# Substitutions in an antibody Fv against a Streptomyces carrier domain

Our target was a carrier domain-containing protein from Streptomyces: MKVSTQDQVAEVWRELLELDAVAVDQDFFELGGHSMLAVQVLYRLTEVTGVELALEDFFELGTIEEVAAELDRQRADRPAAELVFEGEL

We started from this Fv, its heavy chain (HC) and light chain (LC) each numbered sequentially: VH: DVQLQESGPSLVKPSQTLSLTCSVTGDSISTNPWSWIRKFPGNRLEYMGFVAFFDLTFYNPSLKSRISITRDTSKNQYYLDLNSVTTEDTATYYCANFGLEYWGQGTLVTVSA VL: DIVLTQSPATLSVTPGNSVSLSCRASQSVSKVLHWYQQKSHESPRLLIKYASTLESGIPSRFSGSGSGTDFTLSINSVETEDFGMYFCQQELSLPLTFGGGTKLEIK

The predicted pose of the binder on its target:
């Protein structure tokens, strides 16, 4: 089974903020984040999830759980052309 | 060691596009943000923006739609285009790495009729 | 935009004396505040990161302190090579912003 999106986001937070544990509802900037670190987080999230979250959306969302939910939403909104590969099942 | 070098014209006429190149050695421009900053007469510094992975960009809202920052990772270069310049765009232009730790030497661009 | 206000605009000092330069932010920047020196005809040189961390190769007579909105750069026993411009810069939010600078000059 795949790791949940929230677990993937939490791992990126822990790694880049250098924290052992993180609350999924605590704001990135309250955890010691800042603007240039946020850009690195976006890079890692794109690598891990394949979804290119907009920089402005990241700043508005701010928490692991909100970012994960938005990544899941954008994944679910993919164009119909991407859905036709269902033959892979 | 990371080194950055600005190049481009030193004189640009009003309404034209100011175009500069930053050549980077000692590090790759592929992932982290790479920035443009300018310093006006009178010592005011303005962060202009960056380009990063997957051509992600940030532009200072003060520059609105006049600015474009692009890159060519095969040349390890990134570029500034500033459209519709006026004499108020006269400044020394710097490129700089992610943490603004390494700066180019700067290039003075004068906008004059 | 986060506005950084530096004071004084000009600081005249005799070499050997100590000085402090102020940077105040319009809203909290936590400790994400950096200090630069710029001498005539040179590029900015990073001195202090995150309010208080001295960059490699910077003399120990430089130190920084503060958090939130009030920050200080201190130079203990100013040397003739220290004269020039000093800027603070915040990295908490985009766009990155700089203070207006303090000119350190010989008295």
């Amino acid at each position: 089974m795949k790791v949940s999106t929230q677990d993937q986001v939490a791992e990126v937070w822990r790694e880049l903020l250098e924290l052992d544990a993180v609350a999924v509802d605590q704001d990135f900037f309250e955890l010691g984040g800042h603007s240039m670190l946020a850009v690195q987080v976006l890079y890692r999230l794109t690598e891990v999830t394949g979804v290119e979250l907009a920089l402005e959306d990241f700043f508005e969302l701010g928490t692991i759980e909100e970012v994960a939910a938005e990544l899941d939403r954008q994944r679910a909104d993919r164009p119909a052309a991407e859905l036709v590969f269902e033959g892979e099942l | 060691d990371v080194q950055l070098q600005e190049s481009g014209p030193s004189l640009v006429k009003p309404s034209q596009t100011l175009s500069l190149t930053c050549s980077v050695t000692g590090d790759s421009i592929s992932t982290n943000p790479w920035s443009w900053i300018r310093k006006f007469p009178g010592n005011r510094l303005e962060y202009m923006g960056f380009v990063a992975f997957f051509d992600l960009t940030f532009y200072n809202p003060s520059l609105k739609s006049r600015i474009s920052i692009t890159r060519d990772t095969s040349k390890n270069q990134y570029y500034l285009d500033l459209n519709s310049v006026t004499t108020e765009d006269t400044a020394t232009y710097y490129c700089a790495n992610f943490g603004l730790e390494y700066w180019g030497q700067g290039t003075l661009v004068t906008v004059s009729a | 935009d986060i506005v950084l206000t530096q004071s004084p605009a000009t600081l005249s000092v005799t070499p050997g004396n100590s000085v402090s330069l102020s940077c105040r932010a319009s809203q909290s920047v936590s400790k994400v505040l950096h200090w630069y020196q710029q001498k005539s005809h040179e590029s900015p040189r990073l001195l202090i990161k995150y309010a208080s961390t001295l960059e490699s190769g910077i003399p120990s007579r430089f130190s920084g302190s503060g958090s939130g909105t009030d920050f200080t750069l201190s130079i203990n026993s100013v040397e003739t090579e220290d004269f020039g411009m000093y800027f603070c810069q915040q990295e908490l939010s985009l766009p990155l912003t700089f203070g207006g600078g303090t000119k350190l000059e010989i008295k």

Every structure and outcome here came from computation, and none from experiment.

## Round 1: HC F54I

We began in CDR-H2, where HC Phe54 rested against target Thr46. Compared with the parent, our running best design, F54I was predicted to reduce affinity. Isoleucine touched target Glu52 instead, perhaps a poor trade, since hydrocarbon offers a carboxylate no polar partner.

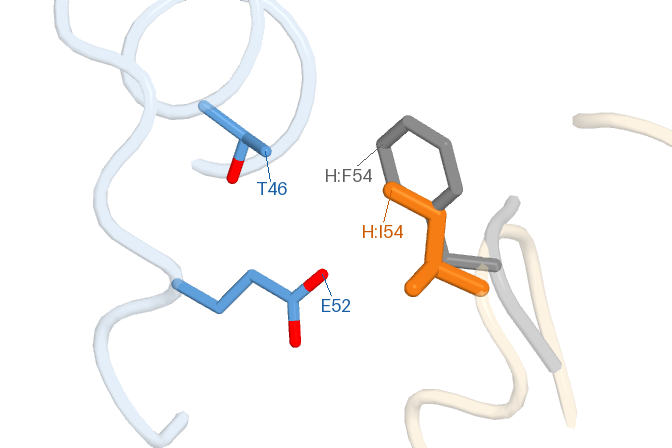
HC F54I beside target Thr46 and Glu52, with the old side chain gray, the new one orange and target residues blue. These views use one predicted model apiece and draw its polar contacts as dashes; only those that persist from model to model count as bonds in the text.

## Round 2: HC F98M

HC Phe98, in CDR-H3, lay against target Met36 and Gln40. For the F98M variant, predicted affinity improved, and it became the parent. Methionine kept both partners, although HC Phe58 lost touch with target Leu55. A flexible chain may have fitted here better than a rigid ring.

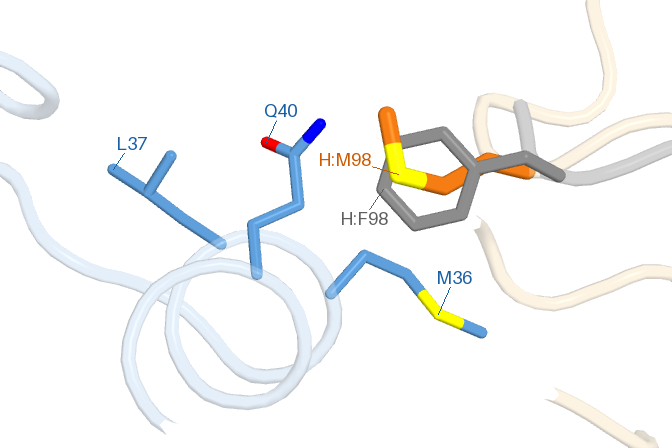
HC F98M with target Met36, Leu37 and Gln40.

## Round 3: LC L92S

In CDR-L3, LC Leu92 shared a backbone-to-backbone hydrogen bond with target Ser35. L92S made modelled binding much weaker. Serine only grazed target Phe29, Ser35 and Phe59. LC Glu91 gained a bond to the target's Met36 backbone, but HC Phe54 left Thr46. Leucine's bulk may have helped position the loop.

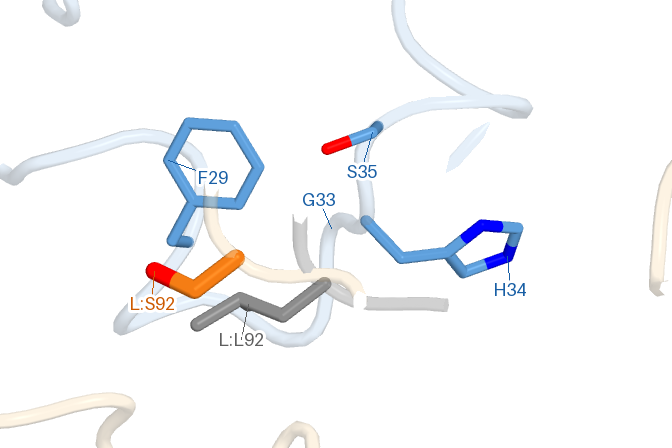
LC L92S with target Phe29, Gly33, His34 and Ser35.

## Round 4: LC V32H

LC Val32, in CDR-L1, leaned on target His34. Engineered into the parent, V32H loosened predicted binding. The histidine kept that contact and hydrogen-bonded to the backbone of target Gly32 and Gly33, but LC Tyr50 lost its bond to His34. The larger ring may have disturbed the fit there.

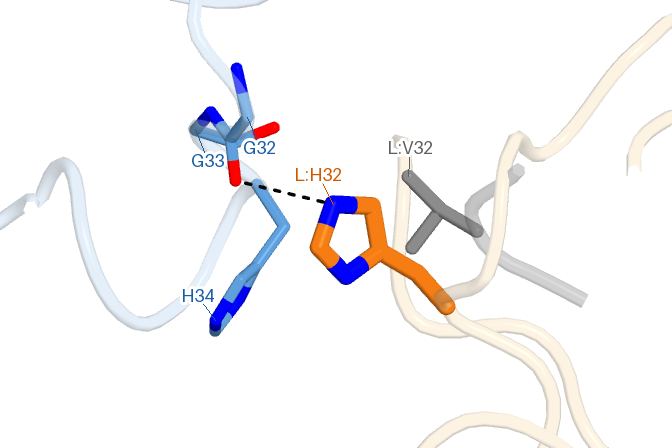
LC V32H with target Gly32, Gly33 and His34.

## Round 5: HC T31V

HC Thr31, in CDR-H1, sat against target Tyr43. Judged against the parent, the T31V variant's computed hold was firmer, and we carried it forward. The contact remained. Valine has nearly threonine's shape, with a methyl replacing the hydroxyl, which probably suited the aromatic ring.

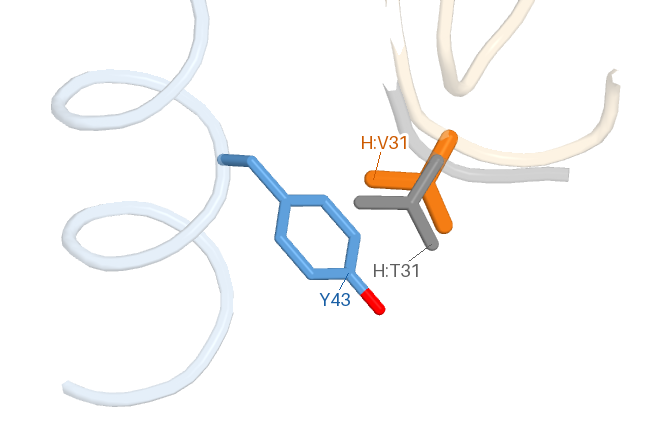
HC T31V with target Tyr43.

## Round 6: HC L56Q

HC Leu56, in CDR-H2, only brushed target Val39, Leu42 and Leu55. Under L56Q, predicted binding was worse. Yet glutamine hydrogen-bonded to target Glu52 and the Leu53 backbone, and LC Leu92 gained contact with His34. Those gains may not have repaid the cost of drawing an amide out of water beside a greasy patch.

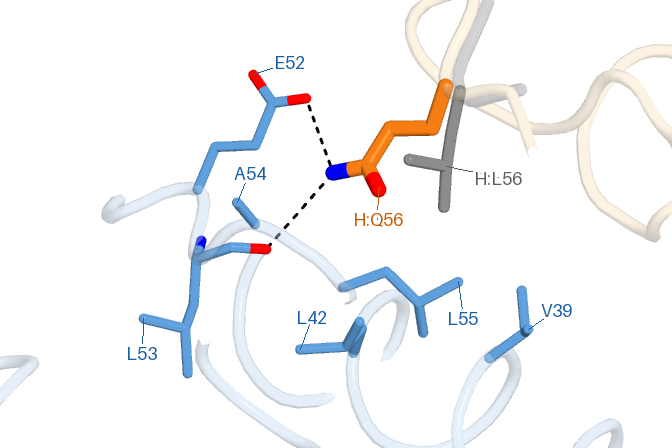
HC L56Q with target Val39, Leu42, Glu52, Leu53 and Leu55.

## Round 7: HC M98Y

We returned to HC Met98, which nestled against target Met36 and Gln40. M98Y was predicted to reduce affinity relative to the parent. Tyrosine made only glancing contact with either. Methionine had now beaten both aromatics, suggesting that this spot preferred a slender, adaptable side chain.

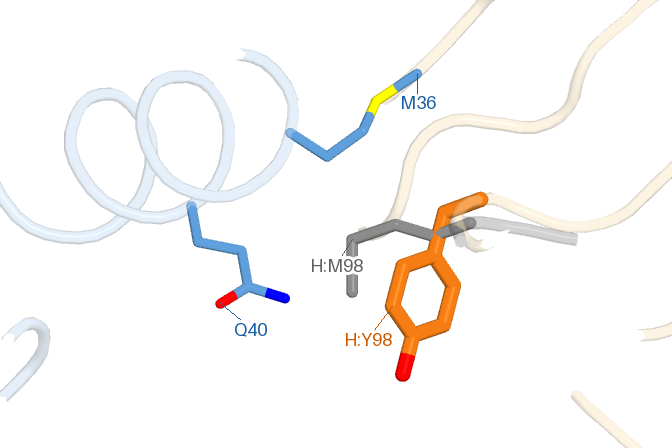
HC M98Y with target Met36 and Gln40.

## Round 8: HC F53V and LC L94Q

HC Phe53, in CDR-H2, covered target Val39, Leu42 and Tyr43, while LC Leu94, in CDR-L3, met Ser35 and Phe59. With F53V and L94Q together, predicted affinity declined sharply. The complex could not be placed reliably, so we had no contacts to read. Both substitutions removed hydrophobic surface, and either could have been responsible.

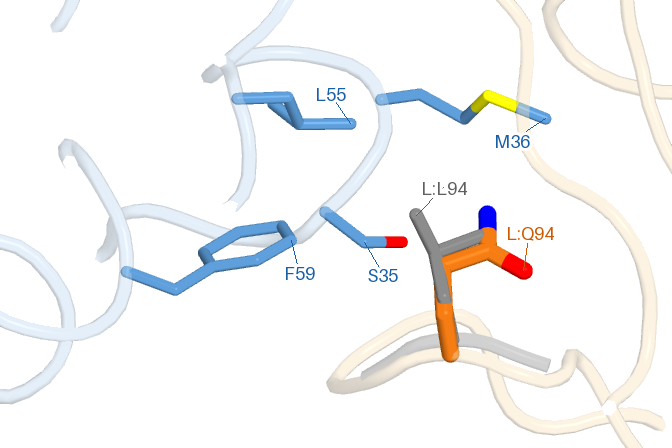
LC L94Q with target Ser35, Met36, Leu55 and Phe59.

## Round 9: LC L96F

LC Leu96, also in CDR-L3, pressed against target Met36. L96F made computed binding much weaker, and no trustworthy arrangement of the complex emerged. Several binder side chains already surrounded Met36, so there may have been no room for a ring.

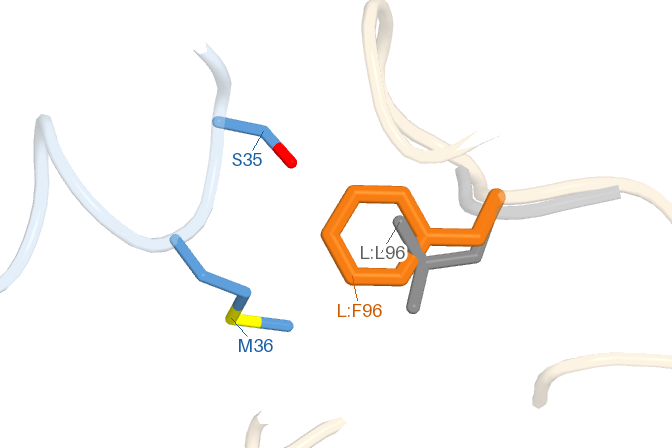
LC L96F laid onto the parent's pose, with target Ser35 and Met36.

## Round 10: HC M98F and LC E91D

HC Met98 touched target Met36 and Gln40. LC Glu91, in CDR-L3, also touched Met36, and its backbone hydrogen-bonded to target Ser35. Introduced together, M98F and E91D greatly loosened predicted binding.

Phenylalanine added contact with target Leu37. Aspartate kept the backbone bonds and added bonds to His34 and Ser35, while LC Tyr50 settled against His34. However, the shorter acid no longer reached Met36. That loss may have compounded the reversal of round 2, though we never saw E91D alone.

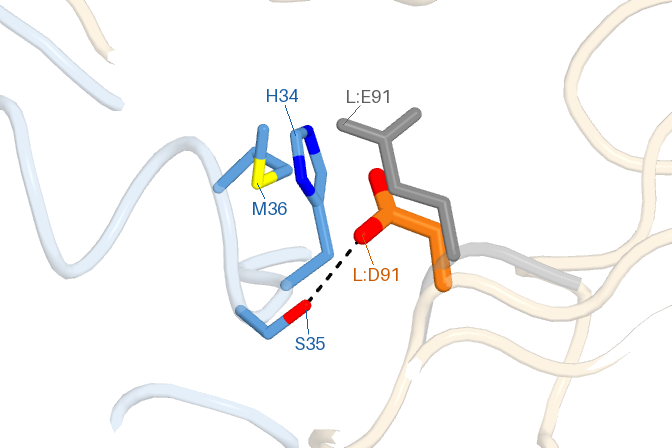
LC E91D with target His34, Ser35 and Met36.

## Round 11: LC E91Y

Next came E91Y, at that same LC glutamate beside target Ser35 and Met36. This variant's modelled hold was looser than the parent's. Tyrosine lay against His34 and Met36, but the position's bonds to Ser35 vanished. LC Leu92 gained contacts with His34 and Ser35, and HC Asn32 bonded to target Gln40, apparently without making up the loss.

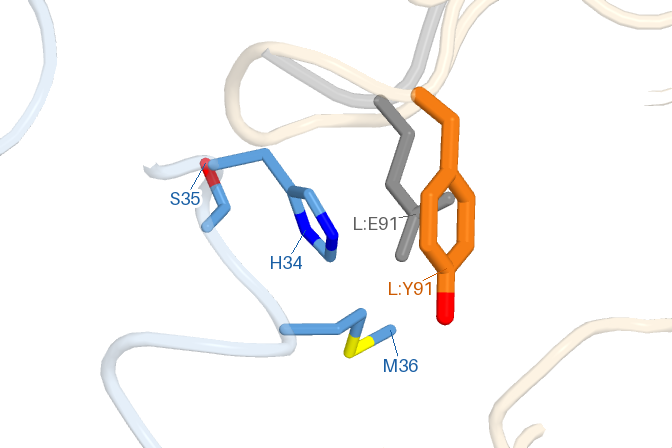
LC E91Y with target His34, Ser35 and Met36.

## Round 12: HC F53R

HC Phe53 spanned target Val39, Leu42 and Tyr43. Under F53R, predicted binding was far worse, and the complex had no dependable geometry. This time the substitution stood alone, and a charged arginine was probably a poor match for that hydrophobic stretch of helix.

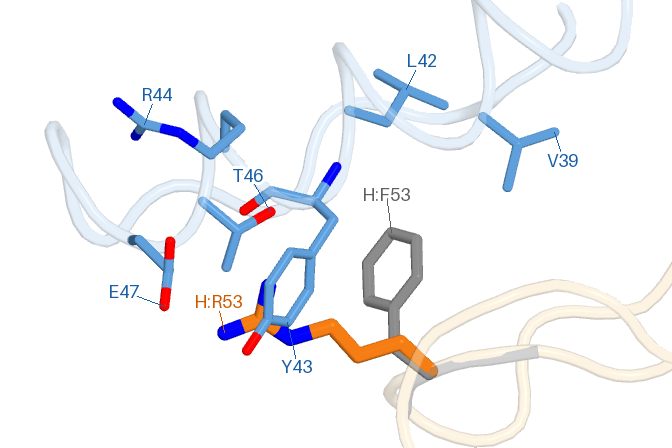
HC F53R laid onto the parent's pose, with target Val39, Leu42, Tyr43, Arg44, Thr46 and Glu47.

## Round 13: HC L56F and LC L92Y

HC Leu56 skimmed target Val39, Leu42 and Leu55, and LC Leu92 bonded through its backbone to Ser35. Together, L56F and L92Y were predicted to reduce affinity substantially. The phenylalanine reached target Leu55, and the tyrosine met Phe29 while keeping the Ser35 bond. But LC Glu91 lost its bond to the Ser35 backbone, and LC Leu94 left target Phe59. Either ring might have shifted CDR-L3.

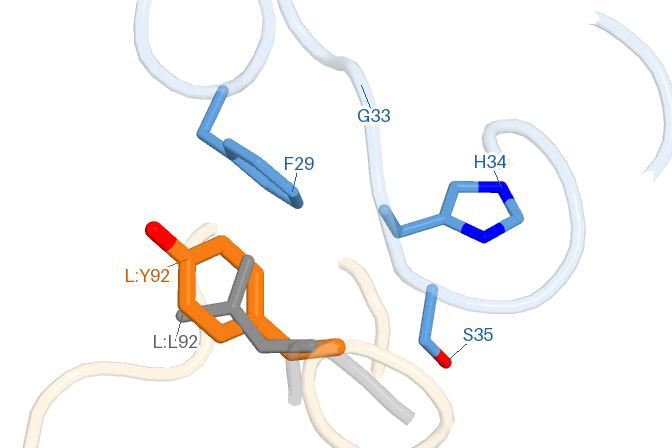
LC L92Y with target Phe29, Gly33, His34 and Ser35.

## Round 14: HC F54N

In the parent, HC Phe54 now touched target Thr46 and Glu52. For the F54N variant, computed affinity improved, giving us a new parent. Asparagine left Thr46 but stayed against Glu52 and hydrogen-bonded to it. Its amide likely supplied the donor that phenylalanine and isoleucine lacked.

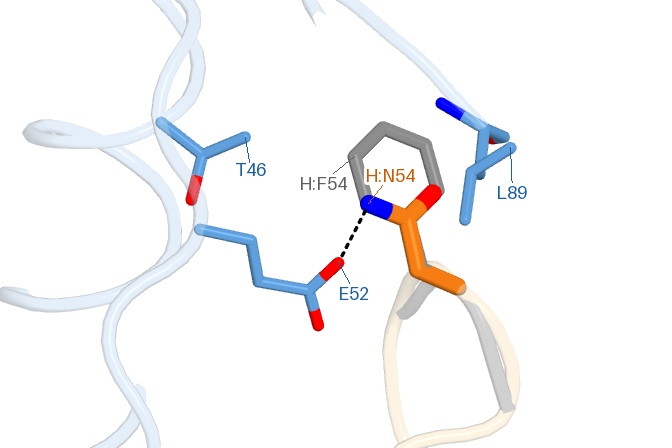
HC F54N with target Thr46, Glu52 and Leu89.

## Round 15: HC N54M and LC L92N

HC Asn54 bonded to target Glu52, while LC Leu92 touched His34 and bonded to the Ser35 backbone. Combining N54M with L92N made predicted binding much weaker. Methionine touched Thr46 and Glu52 without the hydrogen bond, and the new asparagine kept the Ser35 bond but lost His34. Both losses plausibly mattered, but we could not separate them.

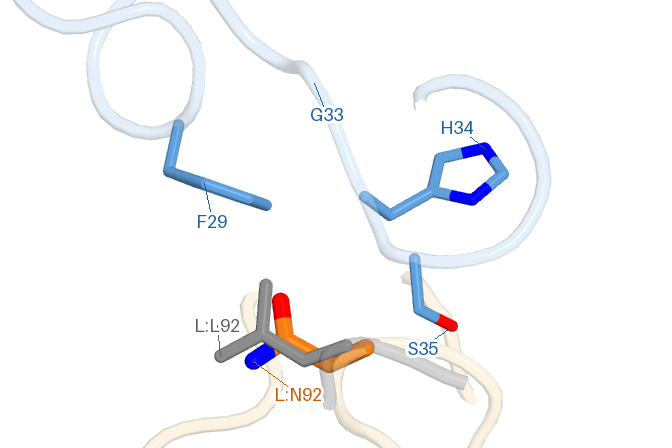
LC L92N with target Phe29, Gly33, His34 and Ser35.

## Round 16: HC V31M

HC Val31 rested on target Tyr43. Built into the parent, V31M loosened modelled binding. Methionine still touched Tyr43, so the contacts did not explain the drop. Alongside round 5, it suggested a preference for something compact as well as nonpolar.

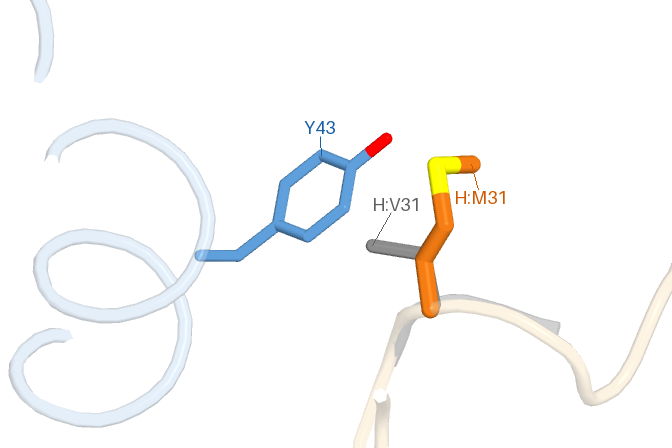
HC V31M with target Tyr43.

## Round 17: LC S30N and LC Y50F

LC Ser30, in CDR-L1, had no lasting contact with the target, and LC Tyr50, in CDR-L2, hydrogen-bonded to target His34. With S30N and Y50F, the predicted hold was firmer than the parent's, and we kept both. Asparagine brushed target Phe29, phenylalanine lay against His34, and LC Glu91 gained a hydrogen bond to His34. Removing the hydroxyl may have freed the histidine for the glutamate, but neither substitution could be credited alone.

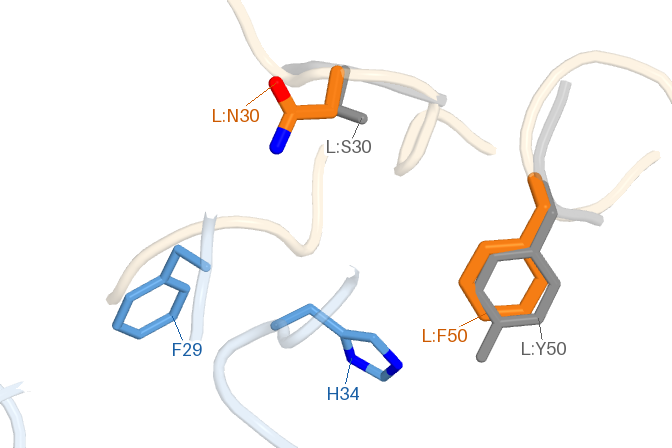
LC Y50F and S30N with target Phe29 and His34.

## What the predictions favored

That last variant was our best overall, carrying HC T31V, F54N and F98M with LC S30N and Y50F. It was predicted to bind far better than the start, with a confidently modelled interface.

Its sequence was: VH: DVQLQESGPSLVKPSQTLSLTCSVTGDSISVNPWSWIRKFPGNRLEYMGFVAFNDLTFYNPSLKSRISITRDTSKNQYYLDLNSVTTEDTATYYCANMGLEYWGQGTLVTVSA VL: DIVLTQSPATLSVTPGNSVSLSCRASQSVNKVLHWYQQKSHESPRLLIKFASTLESGIPSRFSGSGSGTDFTLSINSVETEDFGMYFCQQELSLPLTFGGGTKLEIK

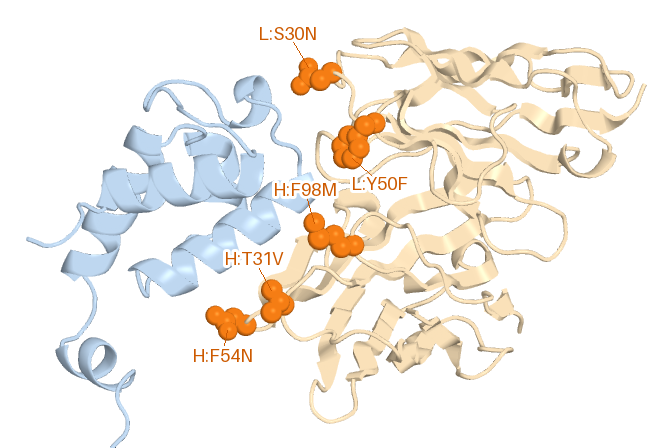
The whole final complex, with the target pale blue, the binder pale orange and side chains that differ from the start as orange spheres.

The predictions favored a snug hydrophobic cover for the target's helical face. HC Pro33, Phe50 and Met98 surrounded target Met36 together with LC Glu91 and Leu96, and flexible methionine did best at HC 98. HC Phe53 covered target Val39, Leu42 and Tyr43, compact HC Val31 also met Tyr43, and LC Leu94 reached target Phe59.

The favored polar contacts were specific. HC Asn54 bonded to target Glu52, and HC Asn32 to Gln40. The backbones of LC Glu91 and Leu92 held target Ser35, while Glu91 also bonded to target His34, flanked by nonpolar LC Val32 and Phe50.

The predictions argued against rings at LC 32, 91 and 96 and HC 98, against arginine at HC 53, and against serine at LC 92. Every variant that replaced LC Leu92 or HC Leu56 fared worse, though some carried another substitution. New hydrogen bonds were not enough in themselves, and seemed to help only where the surrounding fit survived.